# Antibody Fv edits against a Bacillota endonuclease

The target was a DNA/RNA non-specific endonuclease family protein from Bacillota.

Target sequence, possibly a single domain: MKSYVEYIDSNGYKYATDSSGRIANAQGDLQLGEGIRNPYAQRTVGGADRLPTDDGGHLIGKQFNGSGQIDNLVPQNSGINRSGGEWYKMEQNWANALNEGSKVKVDITPNYSGNVARTHSFNVDYWIDGEKFIQIIMNP

Starting Fv, with heavy (HC) and light (LC) chains each numbered sequentially: VH: QVQLKESGPDLVQPSQTLSLTCTVSGFSLTQYEVHWVRQPPGKGLEWVGTLYDEEETFYNSALKSRLSISRDTSKNQVFLKLSSLETEDTAMYYCTREDDSDYSPFSLAYWGQGTSVTVSS VL: DIQMTQTTSSLSASLGDRVTFSCRASQDIGTDLNWYQQKPDGTVKLLIFYAKDLQSGVPSRFSGSGSGTDYSLTIANLEQEDFATYFCQQETALPYTFGSGTKLEIK

Structure prediction before any mutation:
């Protein structure tokens, strides 16, 4: 992706890239919806730095109308992303809160080691009805 | 409601070109991939290929030299062409679509009823 | 290509029985294993994805297990509609590949 790009999509989600054109941040006020998936991007994200155990994970999930494009996709360990994983559980917490009528805001920052395209970890700040939570999720 | 339906000739001759159509409804071809899968009589399922967009195709290497998959998104149609037919190309042909969930994007969740094709001299 | 092997071509069972289907991959595919049901009329339906996760609308009497190279599908309390052919399939790599199938027949 182009370096140092920042834009806001039609759902109000902000996406940004770093100096190397990698995803630097995804944030916004979550809404439930049926976003559009790009299966090719999901199979290929991370390029040579992708591990065999990675999924093409959304930073802001499809269930929240997150972008299906490379601006919102990272190589993400399947153990954290699939049912029972730490990322999965965090997303279920957000979805449950939205279904109960709570407001959910998220601010997701992927972290990298050096010039590698694969995320090392994620700093996730989120708010449920204004109450702030902080979660750091390793991407093993 | 997601639906896929295959259509085309049921009997073709060797060396001819097979042309099949998958007509879809309930989703947009600009947003979802359609895969072709075939099953020779008495045998298992064989993945044939998919078209991501007009520039990105993924074909089973055993068929690649004879295979063309294309689409007309305005008509909700995906096309399979298989040239230089052999009797071994006799099969039930299915079109199928991947699941659109966050957690199972690549499983083949929606299937057409299939269309039977016989290649006979 | 990743080969999927179902060594048993058919099983016989009665209504109410428990049956188990086996599937083996030629290499480690983790949990990238799906199970499909094919009815006698040719209709195909996804049952299990990621080796053990139940597709929406599939009865809980179906279950899957395994990882790495060895996988199983189990049907408890067989019903009339369960007499069909069952295929495993790997999604780790294109081309997707399927087992040859195991037909479940009424005894």
């Amino acid at each position: 992706m182009k370096s140092y790009v920042e834009y806001i999509d039609s759902n109000g989600y902000k996406y940004a890239t770093d100096s190397s054109g990698r995803i630097a941040n995804a944030q916004g006020d979550l809404q439930l919806g049926e976003g559009i998936r790009n299966p090719y991007a999901q199979r290929t994200v991370g390029g040579a730095d992708r591990l065999p155990t990675d999924d093409g994970g959304h930073l802001i999930g499809k269930q929240f109308n997150g972008s299906g494009q490379i601006d919102n996709l990272v190589p993400q360990n399947s153990g954290i992303n699939r049912s029972g994983g730490e990322w999965y559980k965090m997303e279920q917490n957000w979805a449950n809160a939205l279904n109960e009528g709570s407001k959910v805001k998220v601010d997701i920052t992927p972290n990298y080691s050096g010039n590698v395209a694969r995320t090392h970890s994620f700093n996730v700040d989120y708010w449920i009805d204004g109450e702030k939570f902080i979660q750091i999720i390793m991407n093993p | 409601q997601v639906q896929l339906k295959e259509s085309g000739p049921d009997l073709v001759q060797p060396s001819q070109t097979l042309s099949l159509t998958c007509t879809v409804s309930g989703f947009s071809l600009t947003q979802y991939e359609v895969h072709w899968v075939r099953q020779p009589p008495g045998k298992g399922l064989e993945w044939v290929g998919t078209l991501y967009d007009e520039e990105e195709t993924f074909y089973n290497s055993a068929l690649k030299s004879r295979l063309s998959i294309s689409r007309d998104t305005s008509k909700n149609q995906v096309f399979l062409k298989l040239s230089s037919l052999e009797t071994e190309d006799t099969a039930m042909y299915y079109c199928t679509r991947e699941d659109d969930s966050d957690y199972s994007p690549f499983s083949l969740a929606y299937w057409g009823q299939g269309t039977s094709v016989t290649v006979s001299s | 290509d990743i080969q999927m092997t179902q060594t048993t071509s058919s099983l016989s069972a009665s209504l109410g029985d428990r049956v188990t289907f086996s599937c083996r991959a030629s290499q480690d595919i983790g949990t990238d294993l799906n199970w499909y049901q094919q009815k006698p009329d040719g209709t195909v339906k996804l049952l299990i994805f990621y080796a053990k996760d139940l597709q929406s609308g599939v009865p809980s009497r179906f279950s899957g297990s395994g990882s790495g190279t060895d996988y199983s599908l189990t049907i408890a309390n067989l019903e009339q509609e369960d007499f069909a052919t069952y295929f495993c399939q790997q999604e780790t790599a294109l081309p997707y590949t399927f087992g040859s199938g195991t037909k479940l027949e009424i005894k």

All structures and binding outcomes described here were predicted by computation, not measured.

## Design 1: HC Y103T and LC Y50F

HC Y103, in CDR-H3, hydrogen-bonded to target Q63 and E91 and lay against Y88, while LC Y50 contacted target R82. The predicted effect was strongly negative. The complex could not be modelled reliably. Threonine probably lacked tyrosine's reach, although either edit could have been responsible.

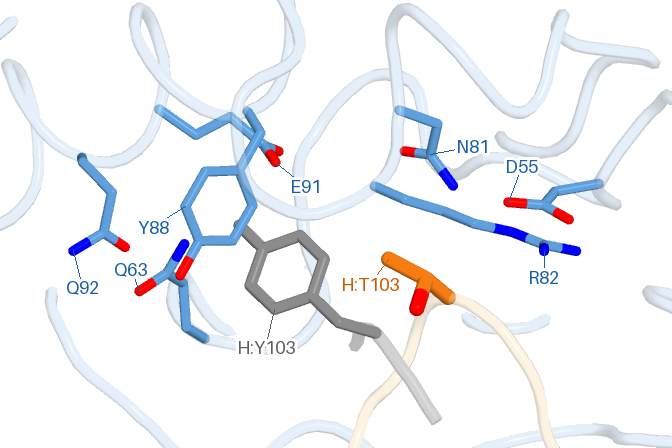
HC Y103T is shown with target Q63, Y88 and E91, with the old side chain gray, the new orange and the target blue. These views use one predicted model apiece and draw its polar contacts as dashes; the text counts only contacts that most of the models share.

## Design 2: HC Y52S

HC Y52, in CDR-H2, hydrogen-bonded to target N38 and rested against N38 and Y40. The edit had a large positive predicted effect, and this design became the incumbent. Serine only grazed Y40, but HC D53 gained contact with target P39 and a hydrogen bond to the Y40 backbone, and HC E54 bonded to N38. Removing the ring may have let the loop settle closer.

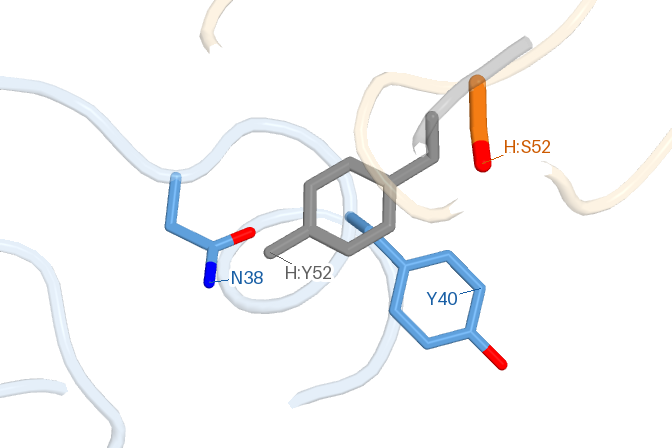
HC Y52S is shown with target N38 and Y40.

## Design 3: HC Y103G and LC T31P

In the incumbent, HC Y103 hydrogen-bonded to target Q63, E91 and Q92 and contacted Y88. LC T31, in CDR-L1, bonded to target R82. The predicted effect was large and negative. No dependable binding geometry emerged. Both edits removed hydrogen-bonding side chains and could have altered loop shape.

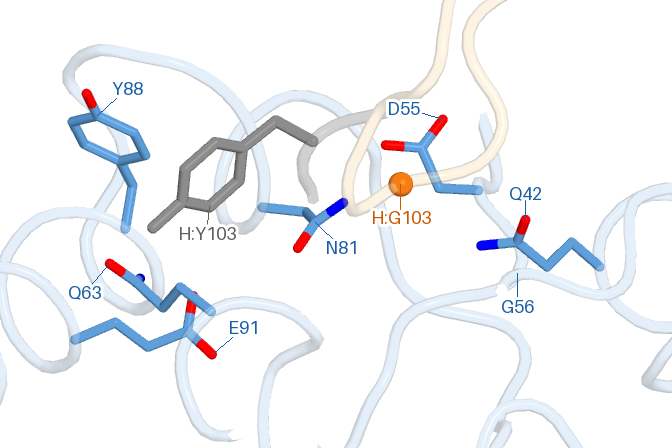
HC Y103G is shown with target Q63, Y88 and E91.

## Design 4: HC E54W and LC T31Y

HC E54 hydrogen-bonded to target N38 and touched Y40, while LC T31 bonded to target R82. Together the edits were strongly negative in the prediction. The Fv's placement was uncertain, and crowding by either aromatic ring was only a possible cause.

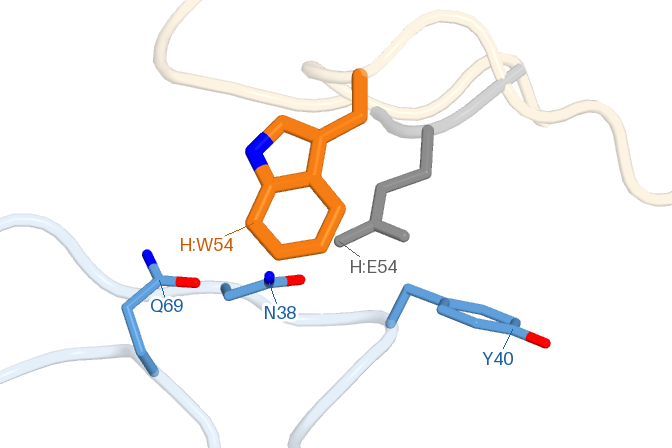
HC E54W is shown with target N38 and Y40.

## Design 5: HC Y32V and HC E56N

HC Y32, in CDR-H1, brushed target P39, and HC E56, in CDR-H2, lay against target Y40. The predicted effect was positive, and both edits entered the incumbent. Valine made no persistent target contact, and asparagine stayed against Y40. HC D100 gained a salt bridge and HC P105 a contact with target R37, while the HC D53 and E54 interactions gained in design 2 disappeared. The benefit may have come from repositioned loops.

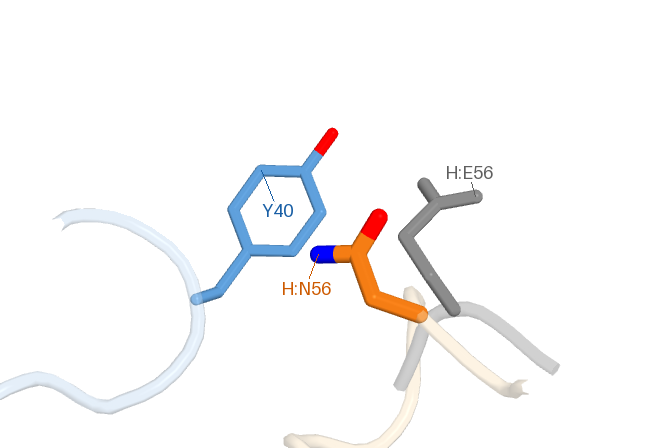
HC E56N is shown with target Y40.

## Design 6: HC F106Y and LC L94E

HC F106, in CDR-H3, sat against target P39, Q42 and R43 on a helix, and LC L94 also touched R43. A large negative effect was predicted. Of those contacts, tyrosine kept only R43, and glutamate found no stable partner despite the nearby arginine. Added polarity may have disrupted the packing.

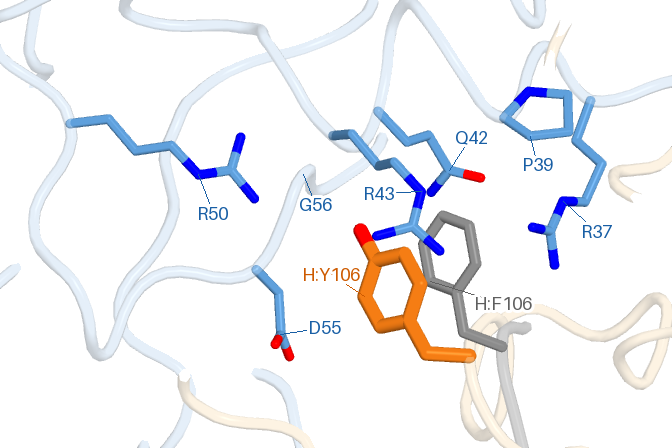
HC F106Y is shown with target P39, Q42 and R43.

## Design 7: HC F106Y

This design changed only HC F106, the ring against target P39, Q42 and R43. The predicted effect was again strongly negative. Tyrosine touched R43 and hydrogen-bonded to its backbone but lost P39 and Q42. The hydroxyl alone was therefore enough for a large penalty, perhaps because it displaced the ring.

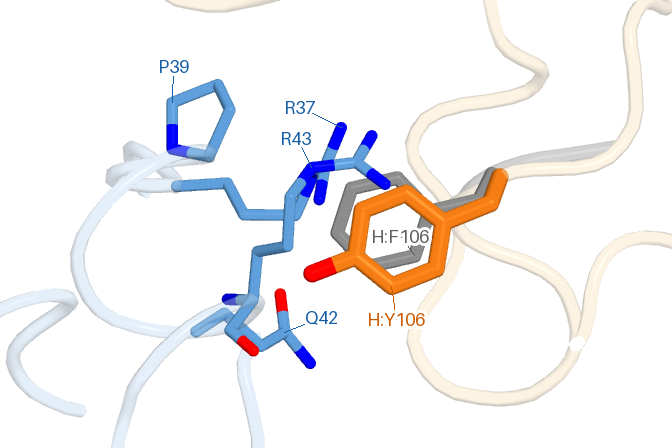
HC F106Y, as a single edit, is shown with target R37, P39, Q42 and R43.

## Design 8: HC S52F

HC S52 rested against target Y40. Phenylalanine had a large negative predicted effect. It contacted both Y40 and R43, so the loss did not reflect missing contacts. As tyrosine had also fared much worse than serine, aromatic bulk seemed to fit poorly here.

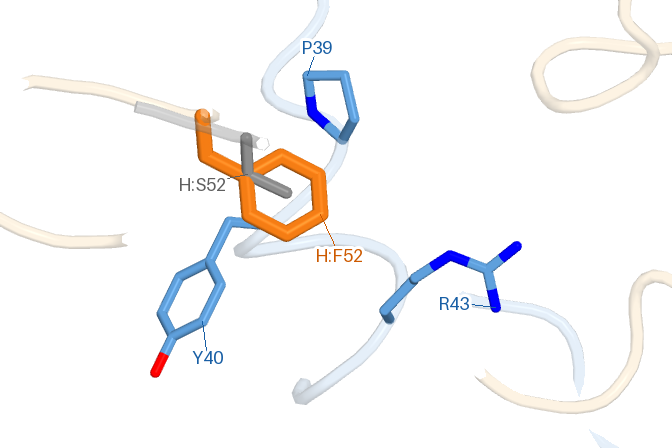
HC S52F is shown with target Y40 and R43.

## Design 9: LC D32N

LC D32, in CDR-L1, formed a salt bridge with target R82 but lay near the like-charged target D55. The effect was predicted to be negative. Asparagine kept a hydrogen bond to R82, and HC E98 gained a salt bridge to target R43. The lost charge pair apparently outweighed that gain and any relief from repulsion.

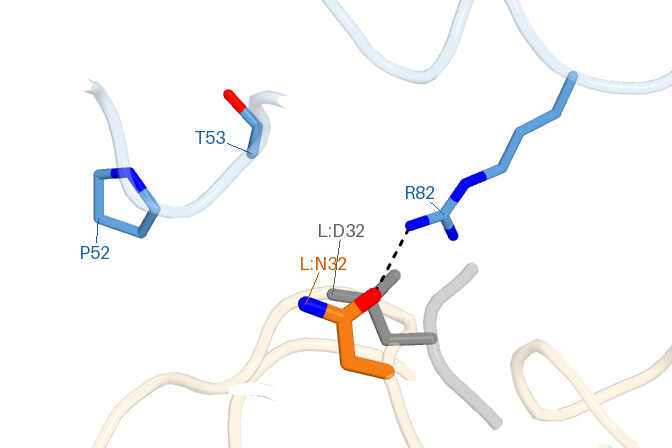
LC D32N is shown with target P52, T53 and R82.

## Design 10: HC Y103V and LC G30L

HC Y103 contacted target Y88, and LC G30 lightly touched target T53. The predicted effect was negative by a wide margin. No reliable complex was obtained. This fitted a need for a large residue at HC 103, but every replacement there had come with an LC edit.

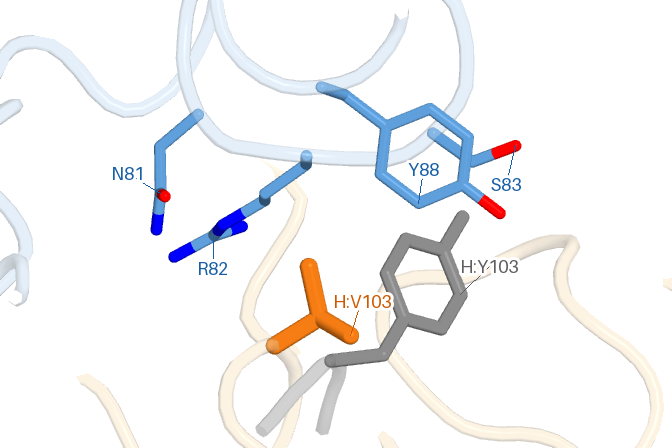
HC Y103V is shown with target N81 and Y88.

## Design 11: HC Q31S and LC Y50S

HC Q31, in CDR-H1, lay against target I36, and LC Y50, in CDR-L2, against target R82. The pair had a positive predicted effect and was carried forward. The serines made only glancing contacts, HC S31 with target I36, R37 and P39 and LC S50 with R82. HC D100 gained a salt bridge to target K62, and HC Y103 gained contact with N81 and a hydrogen bond to E91. Either smaller side chain may have helped CDR-H3 to seat.

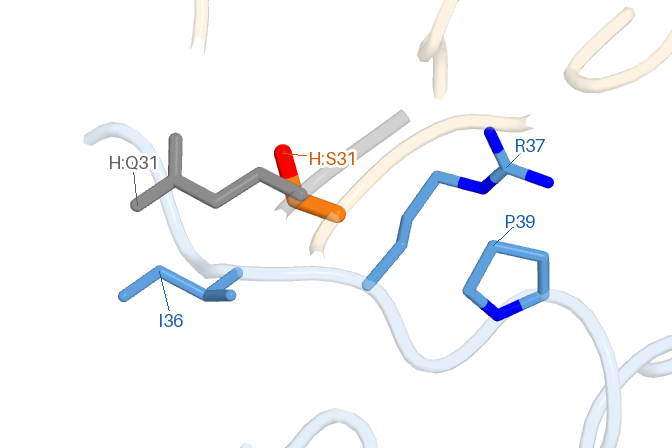
HC Q31S is shown with target I36, R37 and P39.

## Design 12: HC F106W

HC F106 still contacted target P39, Q42 and R43. For tryptophan, the predicted effect was negative. It retained all three partners, but HC Y103 lost target N81 and HC P105 lost its packing against R37. Like tyrosine, the larger side chain may have disturbed a close fit.

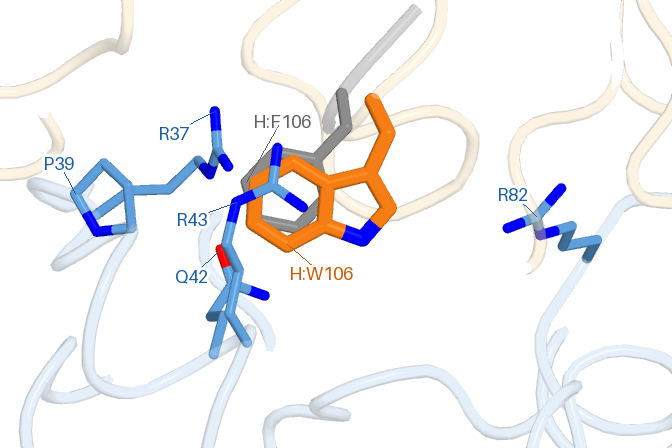
HC F106W is shown with target R37, P39, Q42 and R43.

## Design 13: HC D102V and LC D28G

HC D102 contacted target K62 and Q63 and hydrogen-bonded to their backbone, though it lay near the acidic E91. LC D28 skimmed target T53. The predicted effect proved strongly negative. Neither new residue held a lasting contact, and HC Y103 lost its bonds to Q63 and E91. Valine's inability to bond as aspartate did was a likely cause, although it was not tested alone.

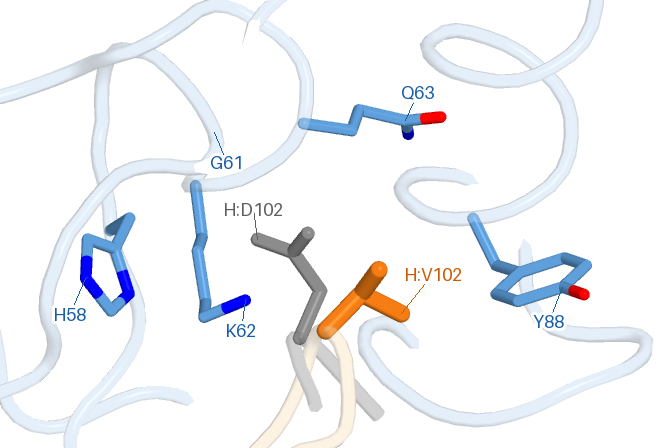
HC D102V is shown with target K62 and Q63.

## Design 14: HC V32Y

HC V32 made marginal contact with target R37 and P39. Restoring tyrosine produced a large negative predicted effect. The ring found no steady partner, while HC E33 lost contact with target R43, HC D100 its salt bridge to R37, and HC D102 its bond to the Q63 backbone. Valine thus mattered in its own right, probably by leaving room for neighbouring residues.

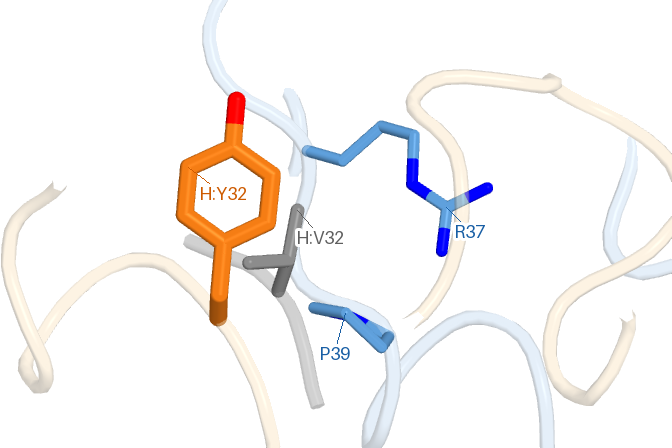
HC V32Y is shown with target R37 and P39.

## Design 15: HC P105K and LC T31I

HC P105 lay against target R37 and engaged it through a backbone hydrogen bond. LC T31 bonded to target R82, both directly and through backbone. The predicted effect was negative. Lysine bonded to the target D54 backbone but sat near the positive R50 and R82, and isoleucine touched S78 and R82 without hydrogen bonds. HC D100 also lost its R37 salt bridge. Repulsion and lost bonds may both have contributed.

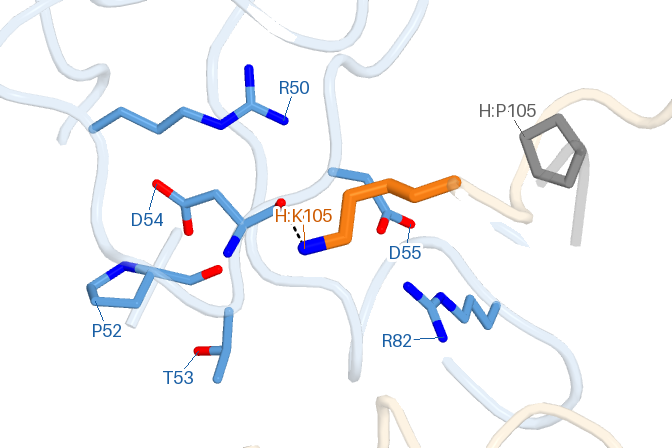
HC P105K is shown with target R50, D54 and R82, with the old binder laid onto the new pose.

## Final design and target preferences

Design 11 was the best overall, carrying HC Q31S, Y32V, Y52S and E56N and LC Y50S. Its predicted effect relative to the start was strongly positive, and its interface was modelled with confidence.

Final Fv: VH: QVQLKESGPDLVQPSQTLSLTCTVSGFSLTSVEVHWVRQPPGKGLEWVGTLSDEENTFYNSALKSRLSISRDTSKNQVFLKLSSLETEDTAMYYCTREDDSDYSPFSLAYWGQGTSVTVSS VL: DIQMTQTTSSLSASLGDRVTFSCRASQDIGTDLNWYQQKPDGTVKLLIFSAKDLQSGVPSRFSGSGSGTDYSLTIANLEQEDFATYFCQQETALPYTFGSGTKLEIK

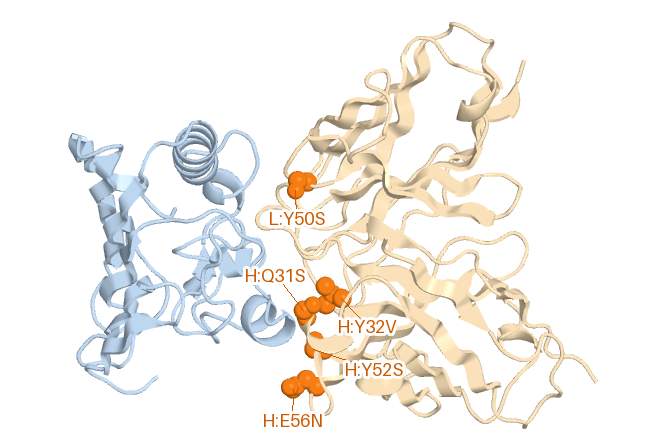
The final complex is shown with the target pale blue, the binder pale orange and the side chains that differed from the start as orange spheres.

The predictions favored acidic residues facing the target's basic ones: HC E98 and D100 at R37, HC D100 at K62, HC E33 at R43 and LC D32 at R82. Only the last was tested by substitution. They also favored phenylalanine at HC 106, against target P39, Q42 and R43, over tyrosine or tryptophan.

With less certainty, because the edits were paired, they favored keeping HC D102 to bond with the target K62 and Q63 backbone, HC Y103 to reach Q63, Y88 and E91, HC P105 against R37, and a small hydrogen-bonding LC T31 at R82.

Around this core, the predictions favored compact side chains: serine at HC 52, valine at HC 32 and, jointly, serines at HC 31 and LC 50. Aromatic rings at HC 32 or 52, neutralizing LC D32 and possibly adding positive charge near target R50 and R82 were the changes to avoid.